Client: The target is an SRPBCC family protein from Actinomycetes: MNNIVTLTDTTLVVEPQGFDKLWSFTSRLSIPWSHVRGATHDPGMKAEPKGWRGPGLRRGSKLSGTFHADGQRQFWNISGYENTVVVELVDERFSRLVLSLDDPAQQAAAITARAGAR

The starting minibinder is: GEEEAEAEAEEKYPEELEVVRKKVRELKKEMSREALVKLLKAFLKIYRANAGGQDPRFVAALPRVMFKVALEDD

The two are predicted to dock like this:
């Protein structure tokens, strides 16, 4: 398990697990729901340009940390692409979170529903 | 020098380096100093092999920050 995602009343919380805190150099992200646009299960992120890296790790299909593409700063924490959820943000230092999550379609739907209810 | 590179990395990446310090402090409570040093060396070997495209000041500062915490006498 790469990430635990918690949908609180006020924030979306993303916590990289175990040594992924070190690989990503991130313990926790906490995003107000007003800053979340939605989320999609998107295994096609394999084809996306990753750009140049900030602090983090890229080793094959393991991507953890900060990536810069097309003037956008993105947080990645994935192992493989099958379970990749992309969370779109506004007014945050990351425009996008790209995360391996258990039950990715269900979690993406839950995040999107909560962002819509804001 | 090395102190300048560490200060520059701290200015640009303070949250990232603090995550590192906190994690090393946690590991220090869980294992011997010898085991911790072995673990950090293994981590850094993988990290350095995959550090292309990263800010060289952060790459240079990371081991200094890790071992400073790991080797401090409490």
């Amino acid at each position: 398990m790469n990430n635990i995602v918690t949908l609180t009343d006020t924030t979306l919380v993303v916590e990289p697990q175990g040594f992924d805190k070190l690989w990503s150099f991130t313990s926790r992200l906490s995003i107000p729901w007003s800053h979340v646009r939605g989320a999609t299960h998107d295994p096609g992120m394999k084809a996306e340009p990753k750009g140049w890296r900030g602090p983090g790790l890229r080793r094959g299909s393991k991507l953890s940390g900060t990536f810069h593409a097309d003037g956008q700063r993105q947080f990645w924490n994935i192992s493989g692409y099958e379970n990749t959820v992309v969370v779109e943000l506004v007014d945050e230092r990351f425009s996008r979170l790209v995360l391996s999550l258990d039950d990715p379609a269900q979690q993406a739907a839950a995040i999107t529903a909560r962002a819509g209810a804001r | 020098g090395e102190e300048e590179a560490e200060a520059e990395a701290e200015e640009k990446y303070p949250e990232e380096l603090e995550v590192v310090r906190k994690k090393v402090r946690e590991l220090k409570k869980e294992m011997s100093r010898e085991a911790l040093v072995k673990l950090l060396k293994a981590f850094l070997k993988i990290y350095r092999a995959n550090a292309g495209g990263q800010d060289p000041r952060f790459v240079a500062a990371l081991p200094r920050v890790m071992f400073k915490v790991a080797l401090e006498d409490d």

Consultant: All structures and binding outcomes here come from computation, not measurement.

Client: How does a design with the binder replacements F43R and Y47T fare?

Consultant: It ranks far worse than the start. These helix 3 positions originally hold aromatic rings, F43 against target L22 and W23, and Y47 against target F25. The new design has no reliable pose, plausibly because charged arginine and small threonine suit that hydrophobic surface poorly.

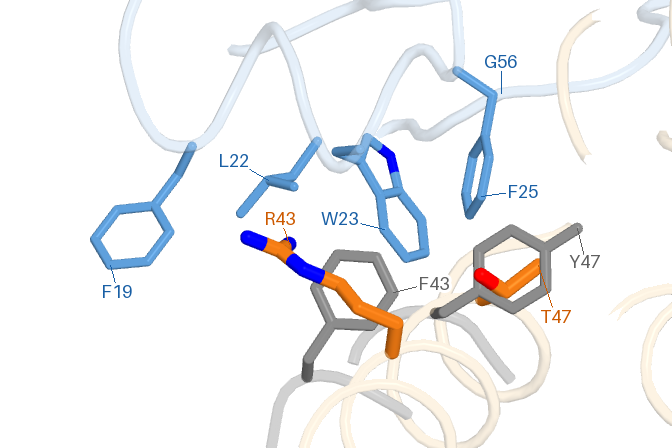
F43R and Y47T near target L22, W23 and F25, with old side chains gray, new ones orange and target residues blue. Dashes in these pictures mark polar contacts in a single prediction; the text follows the consensus of the predictions, so the two can differ.

Client: What about E15D with F43W?

Consultant: That also ranks far worse. W43 keeps target L22 and W23, reaches F25 and G56, and hydrogen bonds to the L22 backbone. However, the binder shifts, and position 15 in helix 2 switches its salt bridge from target R93 to R73. Binder Y13, E16 and V19 lose target P55, F25 and T26, respectively. The larger ring may fit only by displacing the binder.

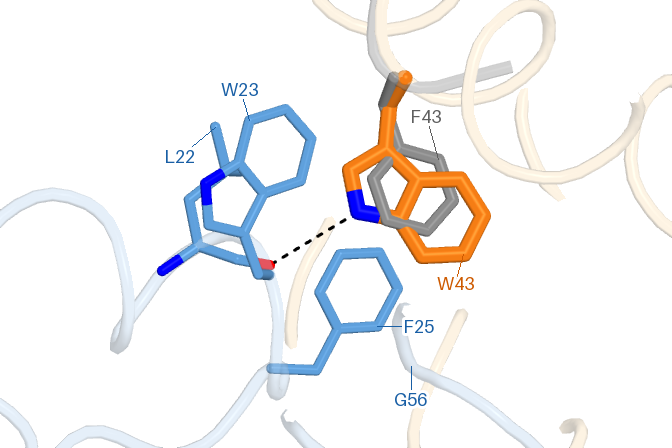
F43W beside target L22, W23, F25 and G56, with the old binder laid onto the new pose.

Client: And F43N with I46V?

Consultant: The design ranks far worse, and its placement is uncertain. In the parent sequence, the best so far, helix 3 sets F43 on target L22 and W23, and I46 on target W23 and R59. Shrinking both and making one polar probably leaves that tryptophan poorly covered.

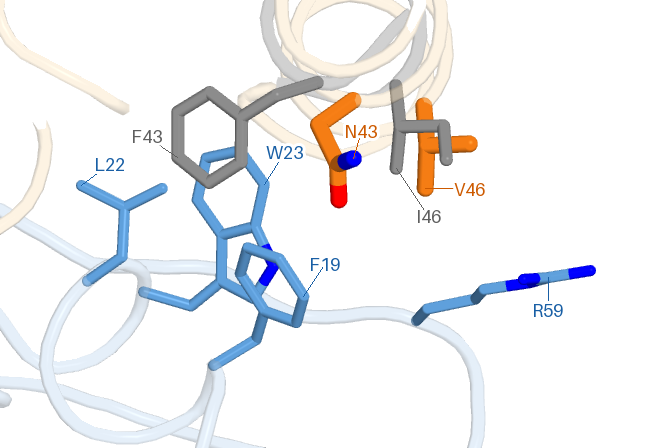
F43N and I46V near target F19, L22, W23 and R59.

Client: How do F43I and F58M do?

Consultant: Together they rank far worse. I43 still meets target L22 and W23, but in helix 4, M58 gives up the ring's contacts with target F25 and P55 and only grazes R53 and G54. The binder shifts, suggesting that shape matters as well as hydrophobicity.

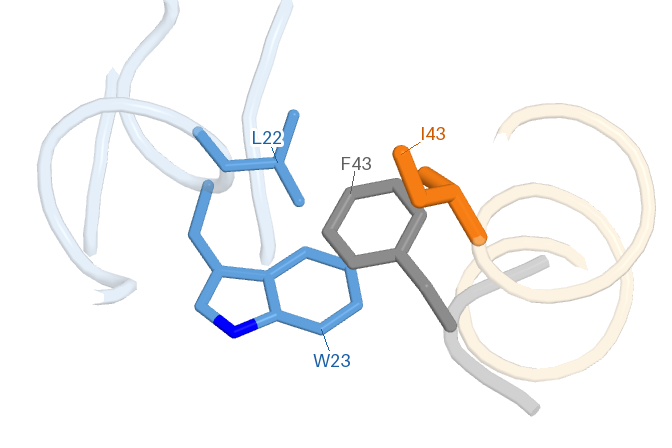
F43I beside target L22 and W23.

Client: What happens with E16N and G53T?

Consultant: This design ranks far worse. Binder E16 originally rests on target F25 and P55, while binder G53, in the loop after helix 3, brushes target W52 and R53. Threonine may restrict a turn that glycine allows, but without a dependable pose the cause stays open.

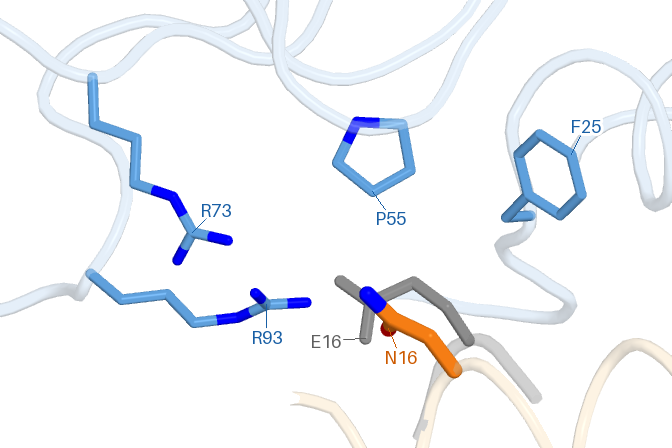
E16N near target F25, P55, R73 and R93, with the variant laid onto the earlier pose.

Client: What about E16V with K23Q?

Consultant: It ranks far better and becomes the parent sequence. Both replacements lie in helix 2. V16 keeps target F25 and P55, while Q23 keeps target L22 and adds K21. Binder Q54 gains target P55, although E15 loses its salt bridge to target R93. Removing a charge from a hydrophobic patch may help, as may removing a positive charge beside a target lysine; neither effect is isolated.

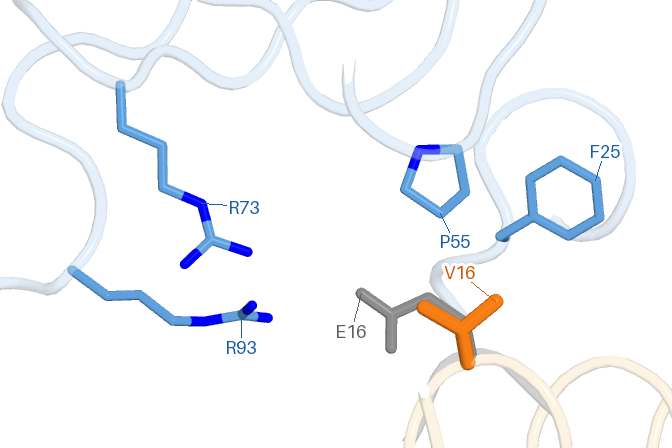
E16V near target F25, P55, R73 and R93.

Client: How does Q23E with F43L compare?

Consultant: It ranks far worse than the new parent sequence. Binder E23 retains target K21 and L22 and adds a hydrogen bond to S27. However, L43 touches only target W23, and binder M66 also loses target L22. Leucine may be too small to fill the ring's space, though the added charge could contribute.

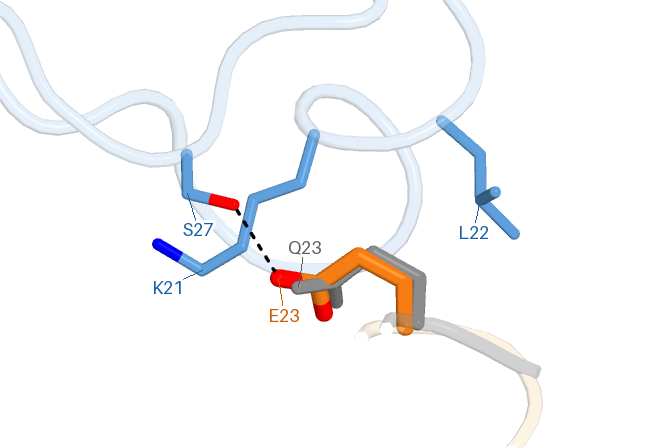
Q23E beside target K21, L22 and S27.

Client: And I46Q with Y47Q?

Consultant: The pair ranks far worse, with no trustworthy pose. Binder I46 normally covers target W23 and R59, and Y47 covers target F25. Flexible, polar glutamines probably make poor substitutes on this largely hydrophobic face of helix 3.

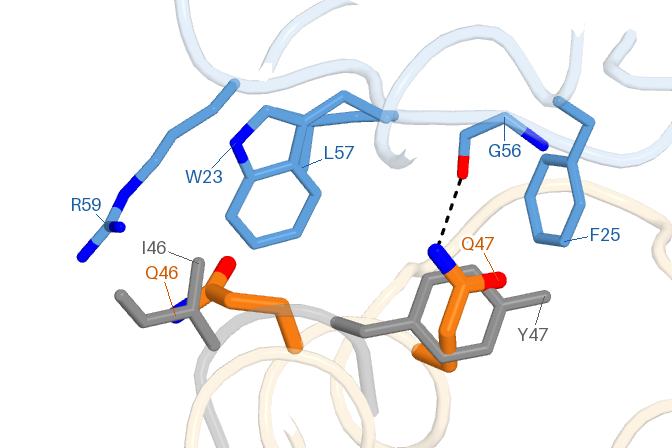
I46Q and Y47Q near target W23, F25, L57 and R59.

Client: What do L27V and Q54N do?

Consultant: They make the design rank far worse. In helix 2, V27 scarcely reaches target F19, where leucine sits snugly. In the binder loop, N54 keeps target P55 and the hydrogen bond to the G56 backbone, but loses R53. Binder Y47 gains target L57, yet the shorter side chains seem to cost useful reach.

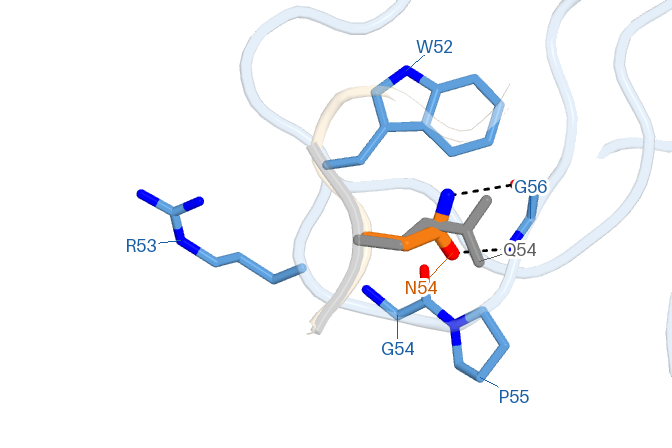
Q54N beside target R53, P55 and G56.

Client: How about Y47R and F58I?

Consultant: This one ranks far worse. R47 keeps target F25, adds W23 and hydrogen bonds to the G56 backbone, while I58 retains target F25 and P55. Binder Q54 loses target R53, but the contacts hardly explain so large a drop. Placing a charge among hydrophobic residues may be costly.

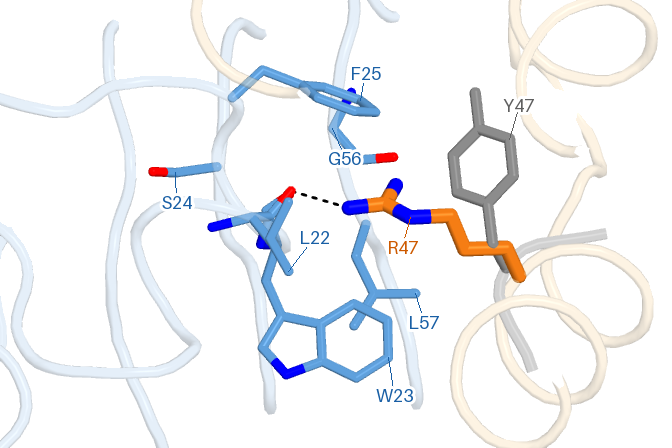
Y47R near target W23, F25 and G56.

Client: What of V16N with Y47F?

Consultant: The design ranks better, so both replacements join Q23 in the parent sequence. N16 still lies against target F25 and P55, and now hydrogen bonds to the F25 backbone. F47 keeps target F25 while shedding a hydroxyl. Binder E15 regains target R93, and Q54 loses target P55. The neutral amide or the less polar ring could explain the gain. Since N16 is tolerated here, G53T looks more suspect in the earlier pairing, though the background differs.

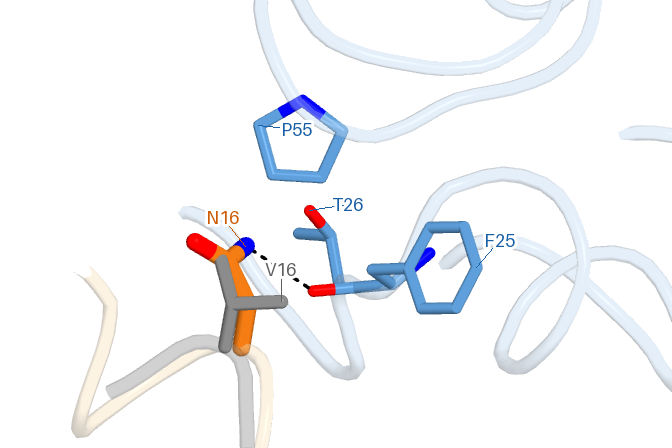
V16N beside target F25, T26 and P55.

Client: How do I46L and G53I fare?

Consultant: They rank worse. L46 meets target W23 and R59 just as isoleucine does. Binder I53 touches target W52, but the backbone hydrogen bonds that binder G52 and G53 make to target R53 disappear. Their loss may outweigh the new contacts of binder V20 with target L22 and binder F47 with target L57.

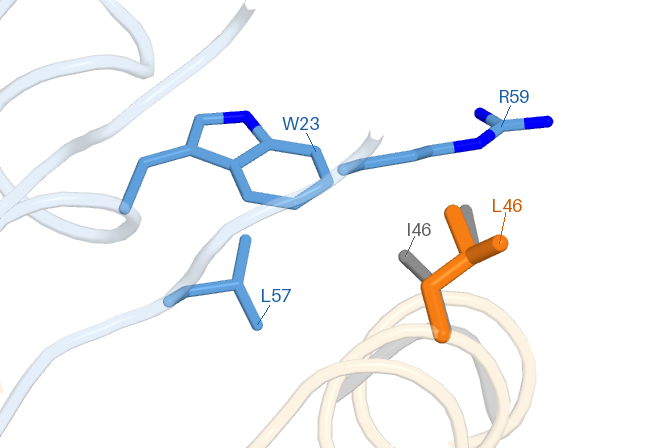
I46L beside target W23, L57 and R59.

Client: And Y13V with V19N?

Consultant: That combination ranks far worse. Binder loop residue Y13 leans on target P55, whereas V13 finds no stable partner. In helix 2, V19 covers target F25 and T26, but N19 only skims F25. Binder N16 also loses its packing and hydrogen bond with target F25, so this end of the interface appears to loosen.

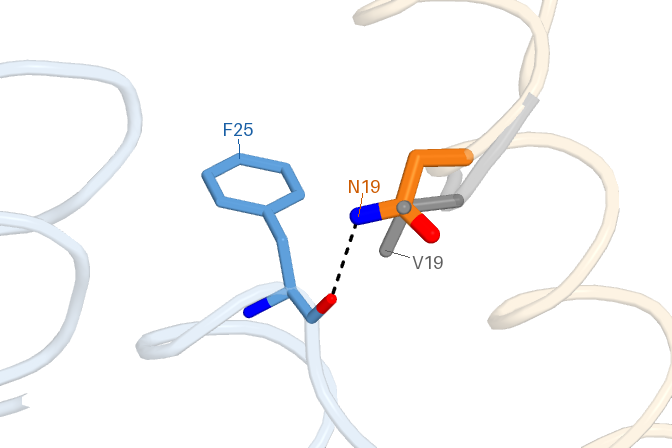
V19N beside target F25, with the old binder laid onto the new pose.

Client: What about F43Y and F58N?

Consultant: Against the parent sequence, they rank far worse. Y43 holds target L22 and W23 but loses F25, while N58 lets go of target F25 and P55. Binder G53 also loses its backbone bond to target R53. Uncovering target F25 is a likely cost, though tyrosine's share is unclear.

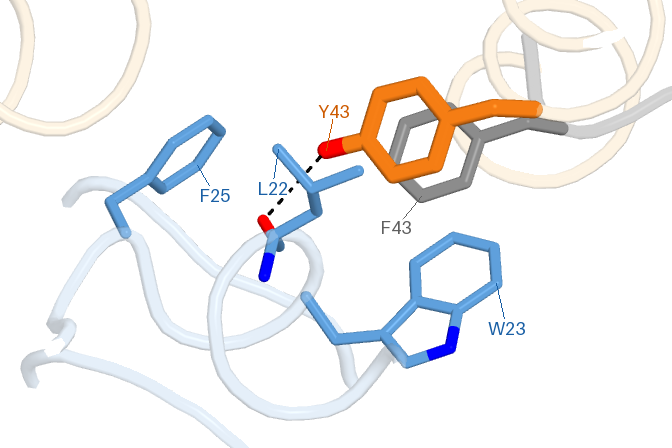
F43Y beside target L22, W23 and F25.

Client: How does N50M with D55P do?

Consultant: It ranks far worse. In helix 3, M50 retains target L57 and R59 but lacks the backbone hydrogen bond that N50 makes to target R53. Binder I46 loses target R59. In the binder loop, D55 only grazes target R53, whereas proline meets target G54. A bulkier residue or a stiffer backbone may disturb this turn.

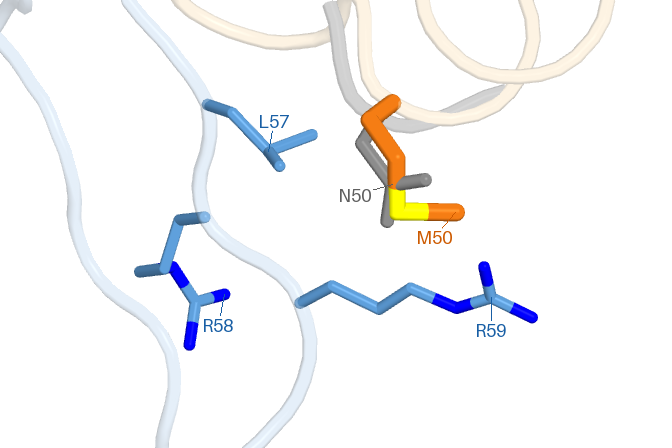
N50M beside target L57, R58 and R59.

Client: What happens with N16L and L62W?

Consultant: The design ranks far worse and cannot be placed reliably. Leucine's side chain cannot hydrogen bond to the target F25 backbone as asparagine's can. Binder L62, in helix 4, also touches target F25, and tryptophan may crowd that well-surrounded ring.

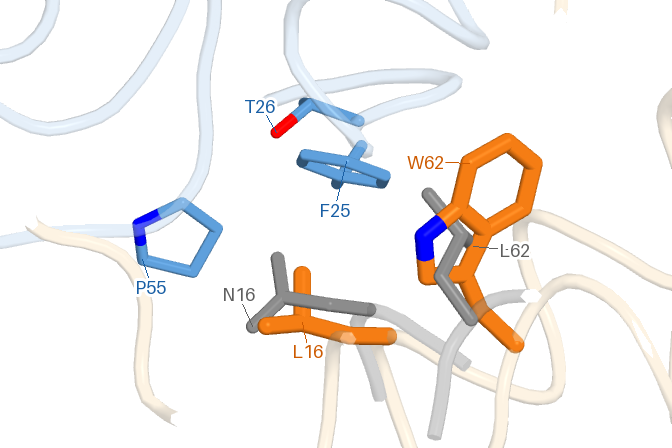
N16L and L62W near target F25, T26 and P55.

Client: And I46L with Q54H?

Consultant: These rank far worse too, leaving no convincing pose. Binder I46 normally meets target W23 and R59, while Q54 lies along target R53 and hydrogen bonds to the G56 backbone. Leucine preserves position 46's contacts when paired with G53I, so the more rigid histidine is the likelier cause, though it is not isolated.

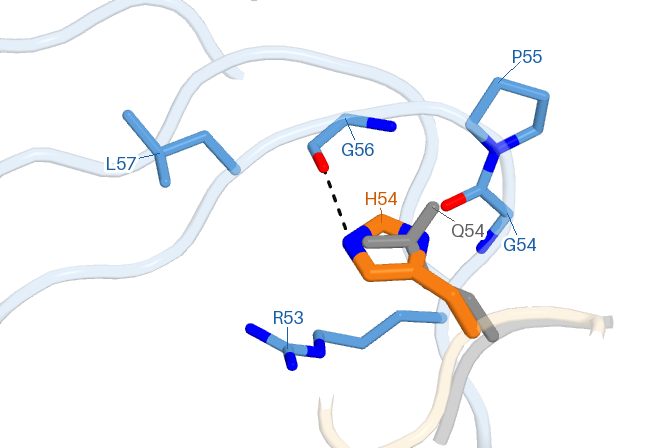
Q54H near target R53, P55 and G56.

Client: Which design is best overall?

Consultant: The one carrying E16N, K23Q and Y47F, which ranks far better than the start and has a confidently predicted interface: GEEEAEAEAEEKYPENLEVVRKQVRELKKEMSREALVKLLKAFLKIFRANAGGQDPRFVAALPRVMFKVALEDD

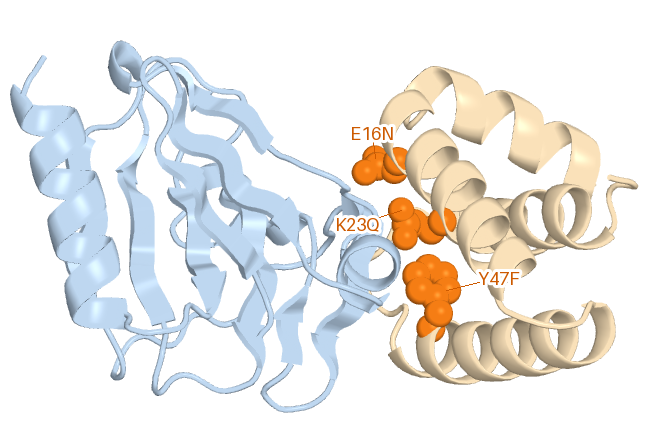
The final complex, with the target pale blue, the binder pale orange, and E16N, K23Q and Y47F as orange spheres.

Client: What does this target want from a binder?

Consultant: The predictions favor a closely fitted hydrophobic face over target F19, L22, W23, F25 and P55. Its center is phenylalanine at binder positions 43, 47 and 58, surrounded by Y13 and the aliphatic V19, V20, L27, L39, I46, L62 and M66.

In helix 2, they favor neutral amides: N16 for the target F25 backbone and Q23 beside target K21. Binder E15 pairs with target R93, though a design can improve without that bridge. They also favor keeping binder N50, G52 and G53 for backbone hydrogen bonds to target R53, and Q54 for the target G56 backbone.

They disfavor designs that replace F43 or F58, put polar or charged groups on the hydrophobic face, or add bulk at binder G53. Because the replacements come in pairs, each single-position preference remains an inference.